Substitutions in a minibinder against a bacterial DUF433 domain-containing protein

The starting design is an 87-residue minibinder that lays two helices against its target, a bacterial DUF433 domain-containing protein.

Target sequence: MRSSIIHRDPDILNGEPVFRGTRVPVQVLFDYLQYSTIDEFLIGYPHIDRAMVNEVLTVAANQLTRRRARHERTA

Starting design: SKKNKIKIIKISYENIKRLAKTPADASSVVLILAGAVKSIVKAGGDVPKDLGDKVEEEFSKLSPSERPAFFEKNLAKVEEQIKKLEQ

Binder helix 1 runs along target Asp31, Tyr32 and Tyr35. Helix 2 begins at the target loop residues Leu13 and Arg23, crosses Pro25 and Val28, and continues toward Tyr32 and Gly44. All structures and binding effects here are computed rather than measured, and may be mistaken. Each mutant is made from, and compared with, the working design, meaning the best binder so far.

1. When introduced into the binder, I32W is predicted to impair binding. Ile32, on helix 2, rests against target Pro25 and Val28, whereas the tryptophan mutant cannot be placed reliably on the target. This small nonpolar patch probably suits a compact aliphatic side chain better than a broad indole ring. Ile32 stays.

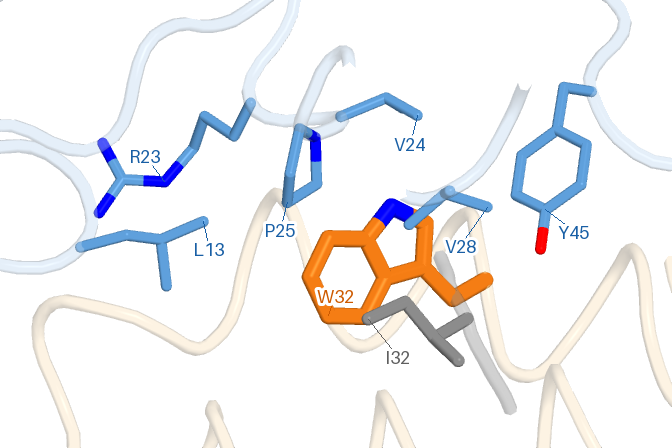
Close-up of I32W near target Pro25, Val28 and Tyr45, with the old side chain gray, the new one orange and target residues blue. Only one of the repeated predictions is pictured each time, with dashes for its possible hydrogen bonds; only those that persist from model to model count as bonds in the text.

2. The S39M mutant is expected to bind about as tightly as the working design. Ser39, on helix 2, hydrogen-bonds to target Tyr32, and methionine lies against that residue instead. The exchange of a polar bond for nonpolar contact appears roughly even, so the substitution is not kept.

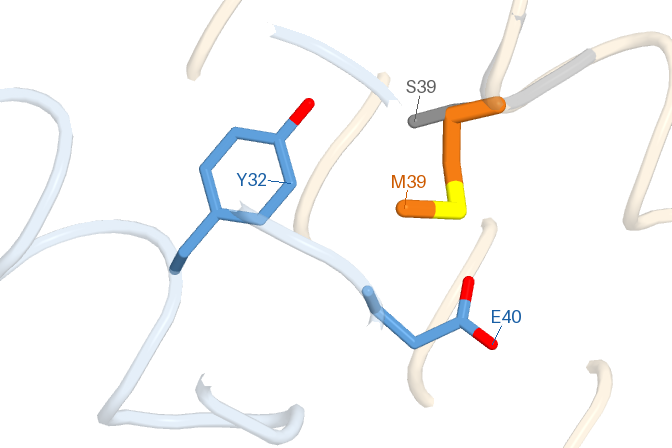
S39M beside target Tyr32 and Glu40.

3. Following I11V, predicted binding is essentially unaltered. Ile11, on helix 1, touches target Asp31 and Tyr35, while valine, one carbon smaller, reaches only Asp31. This particular contact with Tyr35 may therefore contribute little. The working design retains isoleucine.

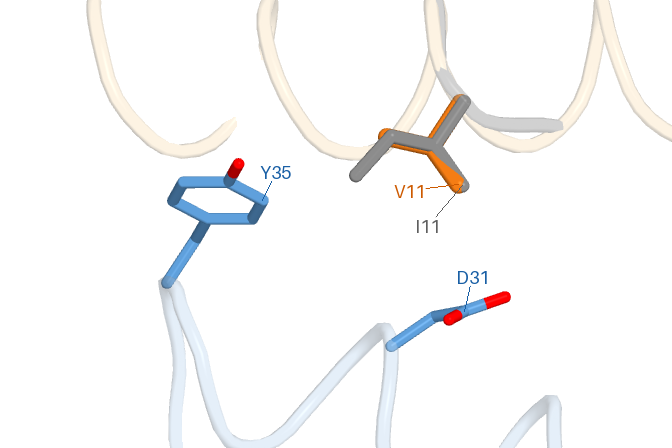
I11V with target Asp31 and Tyr35.

4. The sequence containing N15R is predicted to bind more tightly. Asn15, on helix 1, makes a hydrogen bond to target Asp31, which arginine replaces with a salt bridge. The positive guanidinium group is probably a better partner for this carboxylate than a neutral amide. N15R is carried forward.

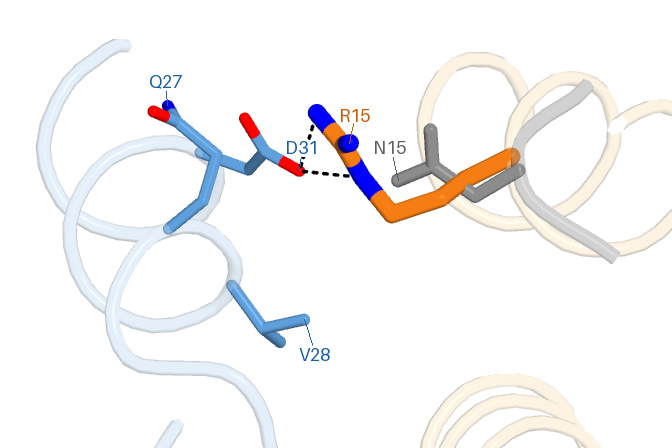
N15R near target Gln27, Val28 and Asp31.

5. Introducing A36G impairs modelled binding. Ala36, on helix 2, only grazes target Tyr32. With glycine, the backbone hydrogen-bonds to target Tyr45 and the binder shifts. Binder Ser12 gains a hydrogen bond to target Asp31, and binder Ile16 meets target Leu13 and Pro25, but binder Lys7 and Ile11 leave target Tyr35, and Ile11 also leaves Asp31. The losses may outweigh the gains, and flexible glycine may also weaken the helix. Alanine is retained.

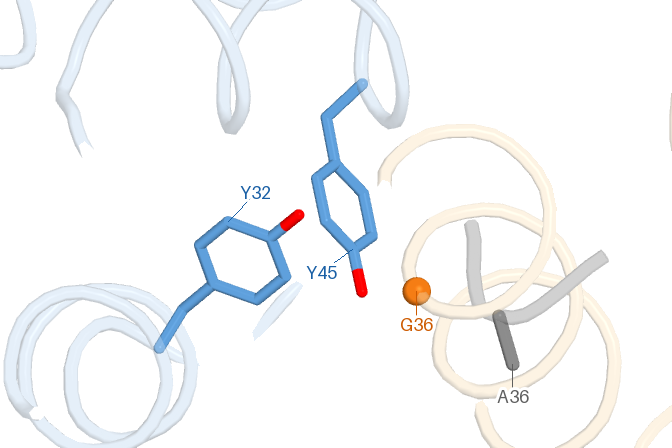
A36G with target Tyr32 and Tyr45.

6. The I8V mutant has about the same predicted affinity as the working design. Ile8, on helix 1, sits against target Tyr32. Valine touches both Tyr32 and Tyr35, and binder Arg15 gains contact with target Gln27. A smaller nonpolar side chain seems adequate beside these rings, but offers no clear advantage and is not adopted.

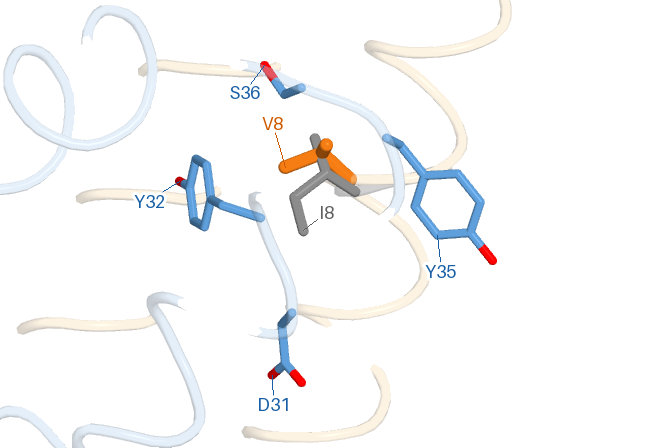
I8V among target Asp31, Tyr32, Tyr35 and Ser36.

7. After I8M, computed binding is much the same. Methionine keeps the contact with target Tyr32 and adds Asp31. Elsewhere, binder Arg15 meets target Val28, while binder Asn4 loses target Tyr35. Together with valine, this suggests that position 8 accepts several nonpolar shapes. Ile8 remains.

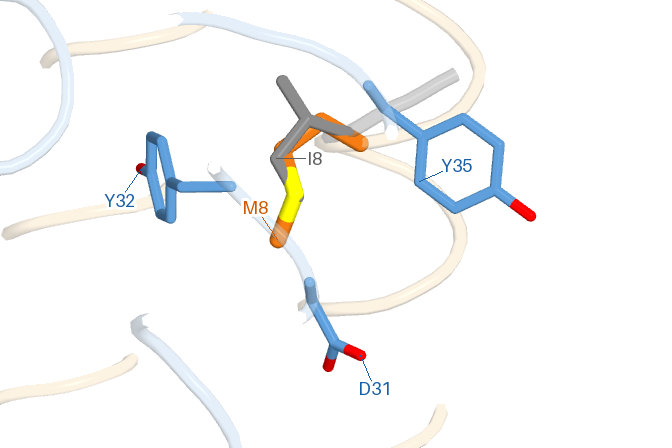
I8M beside target Asp31, Tyr32 and Tyr35.

8. The sequence containing K42R is expected to bind more tightly. Lys42, on helix 2, scarcely reaches target Glu40 and Ile43. Arginine lies against both and forms a salt bridge with Glu40. Since the charge is unchanged, the gain probably reflects arginine's longer reach and broader charged group. K42R joins the working design.

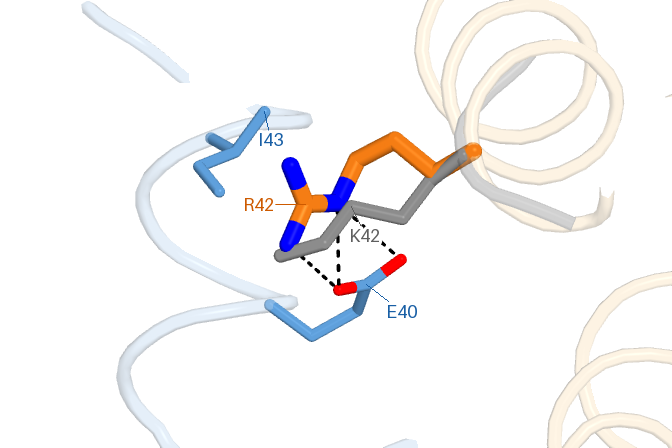
K42R with target Glu40 and Ile43.

9. When introduced into this binder, T22D has no appreciable effect on predicted binding. Position 22 lies in a binder loop, where neither threonine nor aspartate makes lasting contact with the target. The added charge apparently has no partner, and Thr22 is kept.

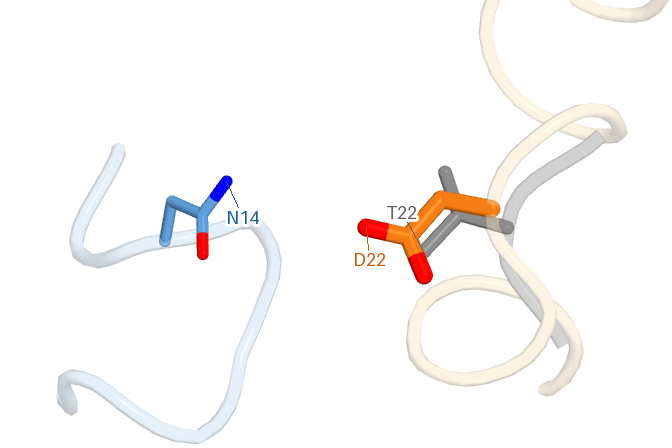
T22D with target Asn14.

10. The S39L mutant is predicted to bind more tightly than the working design. Leucine gives up serine's hydrogen bond to target Tyr32 and fits against both Tyr32 and Glu40. Binder Lys5 gains a salt bridge to Glu40, and binder Arg42 trades its packing against that residue for a hydrogen bond to its backbone. Methionine brought no gain here, so leucine's branched shape may matter more than hydrophobicity alone, although methionine was tested before Arg42 was present. S39L is carried forward.

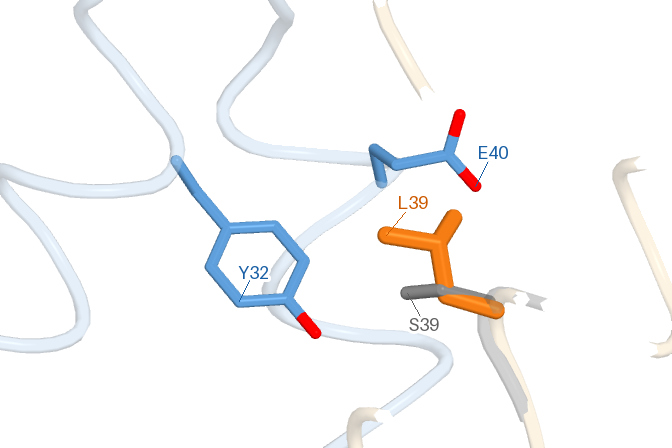
S39L beside target Tyr32 and Glu40.

11. Following A36I, predicted binding is reduced. Alanine's glancing contact with target Tyr32 gives way to no persistent contact, although binder Arg15 picks up target Gln27. These contacts do not readily explain the loss. Both isoleucine and glycine favor helices less than alanine does, which could account for both results at this position. Ala36 stays.

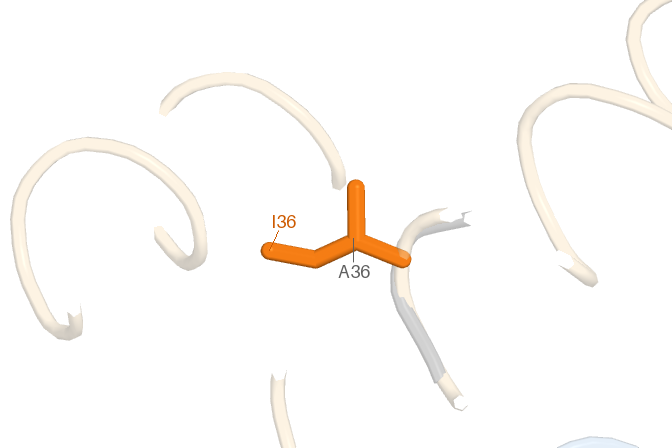
A36I, with no target residue near enough to be drawn.

12. The sequence containing S27E binds with roughly unchanged computed strength. Ser27, early in helix 2, touches target Arg23, and glutamate keeps that contact while adding a salt bridge. The cost of ordering a flexible side chain and displacing water from the charges may cancel the attraction. Serine is retained.

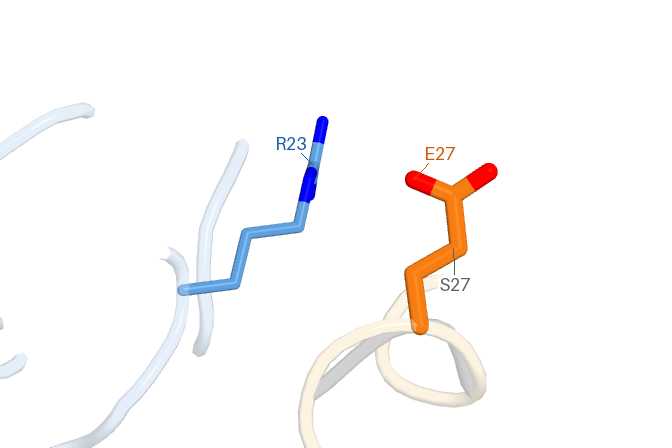
S27E with target Arg23.

13. Introduced again, now alongside Leu39, T22D leaves predicted binding about the same. As before, neither side chain engages the target steadily from this loop, which suggests that the position lies outside the interface. The working design is unchanged.

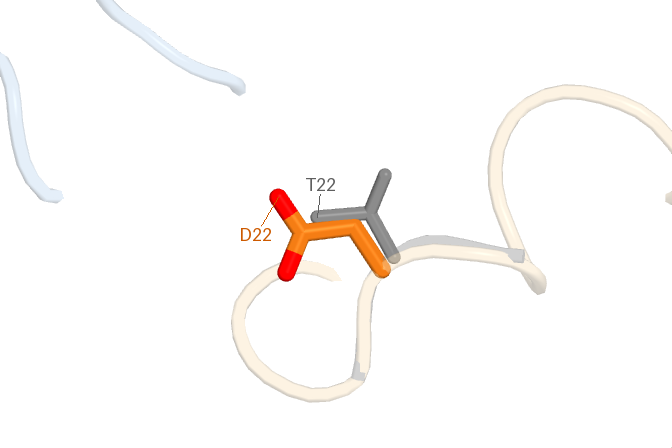
T22D, with no target residue close enough to appear.

14. The L39P mutant is expected to bind far less tightly than the working design. Proline touches target Gly44 in place of leucine's partners, Tyr32 and Glu40, and binder Arg42 loses both its salt bridge and its hydrogen bond to Glu40. Binder Leu19 gains contact with target Glu16, and the backbone of binder Ile32 hydrogen-bonds to target Tyr45, but these do not compensate. Lacking a backbone amide hydrogen, proline probably distorts helix 2. Leu39 is kept.

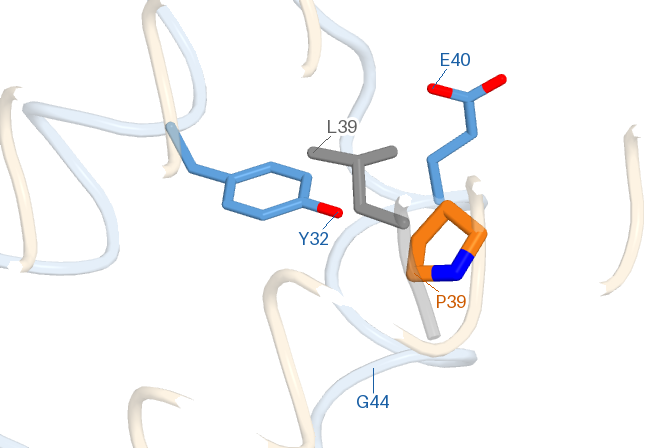
L39P near target Tyr32, Glu40 and Gly44.

15. Following R15P, modelled binding is greatly reduced. Arg15 forms a salt bridge with target Asp31, whereas the proline mutant has no dependable bound arrangement. The substitution removes the positive charge and probably also disrupts helix 1, and the two effects cannot be separated here. Arg15 remains.

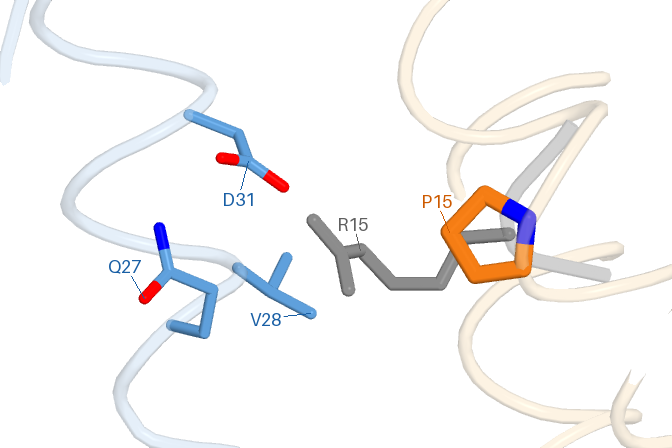
R15P with target Gln27, Val28 and Asp31.

16. The sequence containing K38Y is predicted to bind much more loosely. Lys38, on helix 2, lies against target Gly44, but with tyrosine the binder's placement becomes uncertain. Glycine has no side chain, so a flexible lysine may settle close to the target backbone where a rigid ring cannot. Lysine is retained.

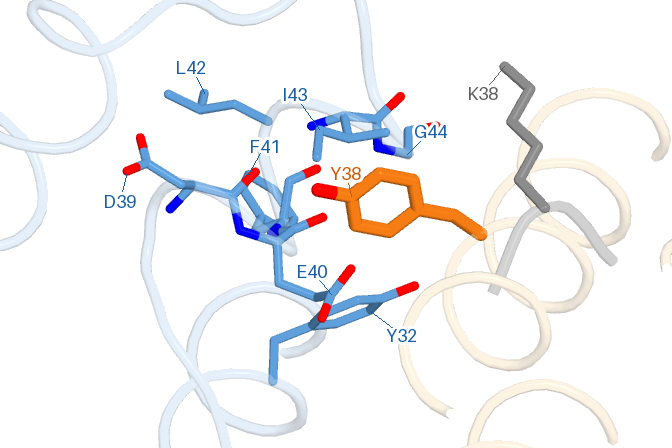
K38Y laid onto the working design's pose, near target Tyr32, Glu40, Ile43 and Gly44.

17. Introducing G35W severely impairs predicted binding. Binder Gly35, on helix 2, lightly brushes target Tyr32, Gly44 and Tyr45, and the tryptophan mutant yields no convincing complex. Those faint contacts probably mark a close approach of the helix, with no room for a large side chain. Gly35 stays.

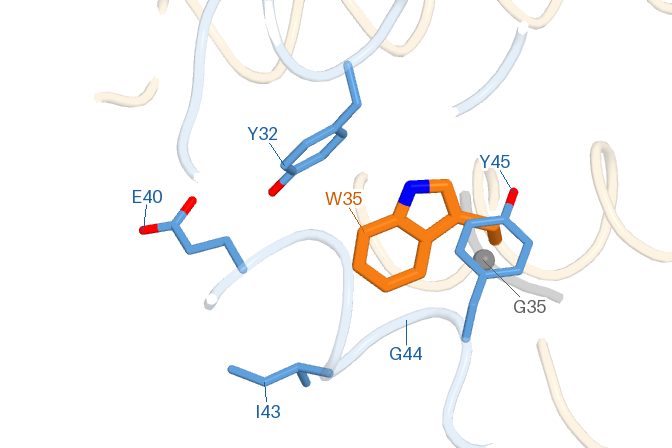
G35W among target Tyr32, Gly44 and Tyr45.

18. The I11Y mutant is expected to bind less tightly than the working design. Tyrosine preserves isoleucine's contacts with target Asp31 and Tyr35, reaches Gln34, and hydrogen-bonds to Gln34 and Tyr35. Binder Arg15 also meets target Gln27. The added contacts leave the decline unexplained, though the tolerance of valine hints that a smaller aliphatic group fits more easily. Ile11 is kept.

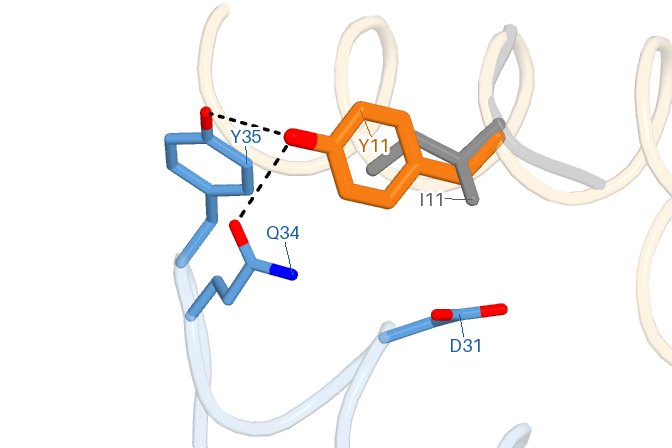
I11Y beside target Asp31, Gln34 and Tyr35.

19. Following D25N, computed binding is essentially unaltered. Asp25, at the start of helix 2, touches target Leu13 and hydrogen-bonds to its backbone. Asparagine keeps the contact but loses the bond, suggesting that neither that bond nor the negative charge is essential. The substitution is not adopted.

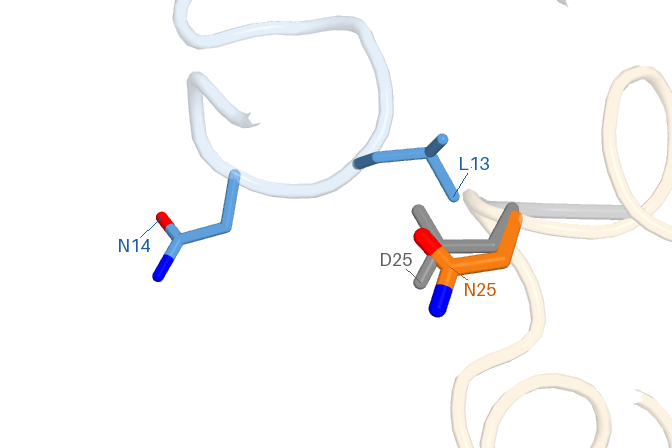
D25N with target Leu13 and Asn14.

The best design of the series carries N15R, S39L and K42R. It is predicted to bind far better than the starting design, and its interface is modelled with confidence.

Final design: SKKNKIKIIKISYERIKRLAKTPADASSVVLILAGAVKLIVRAGGDVPKDLGDKVEEEFSKLSPSERPAFFEKNLAKVEEQIKKLEQ

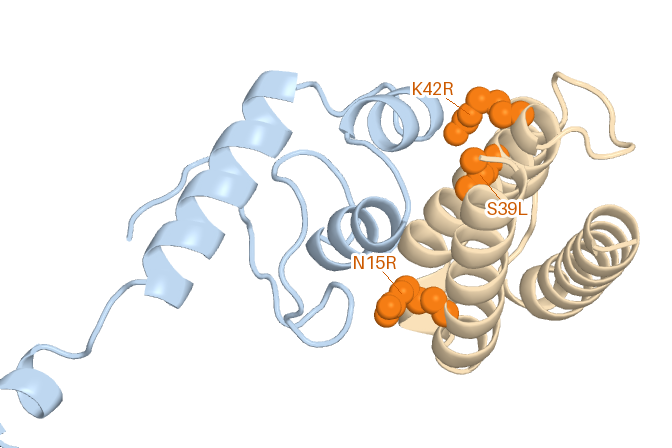
The whole final complex, with the target pale blue, the binder pale orange and the side chains changed by N15R, S39L and K42R as orange spheres.

Against this target, the predictions favor positive charges facing two acidic residues, with aliphatic packing nearby. Arginine at binder position 15 pairs with target Asp31, while binder Arg42 and Lys5 pair with target Glu40. Leucine at binder position 39 fits against target Tyr32 and Glu40, and isoleucine at 32 covers target Pro25 and Val28. Modest nonpolar side chains at binder positions 8 and 11 suit the surface around target Tyr32 and Tyr35. The charge changes tested at binder positions 22, 25 and 27 make little difference.

The predictions also favor keeping binder Gly35, Ala36 and Lys38. They argue against proline at helical positions 15 and 39, glycine or isoleucine at 36, and bulky aromatic rings at 11, 32, 35 and 38, even where a ring adds hydrogen bonds.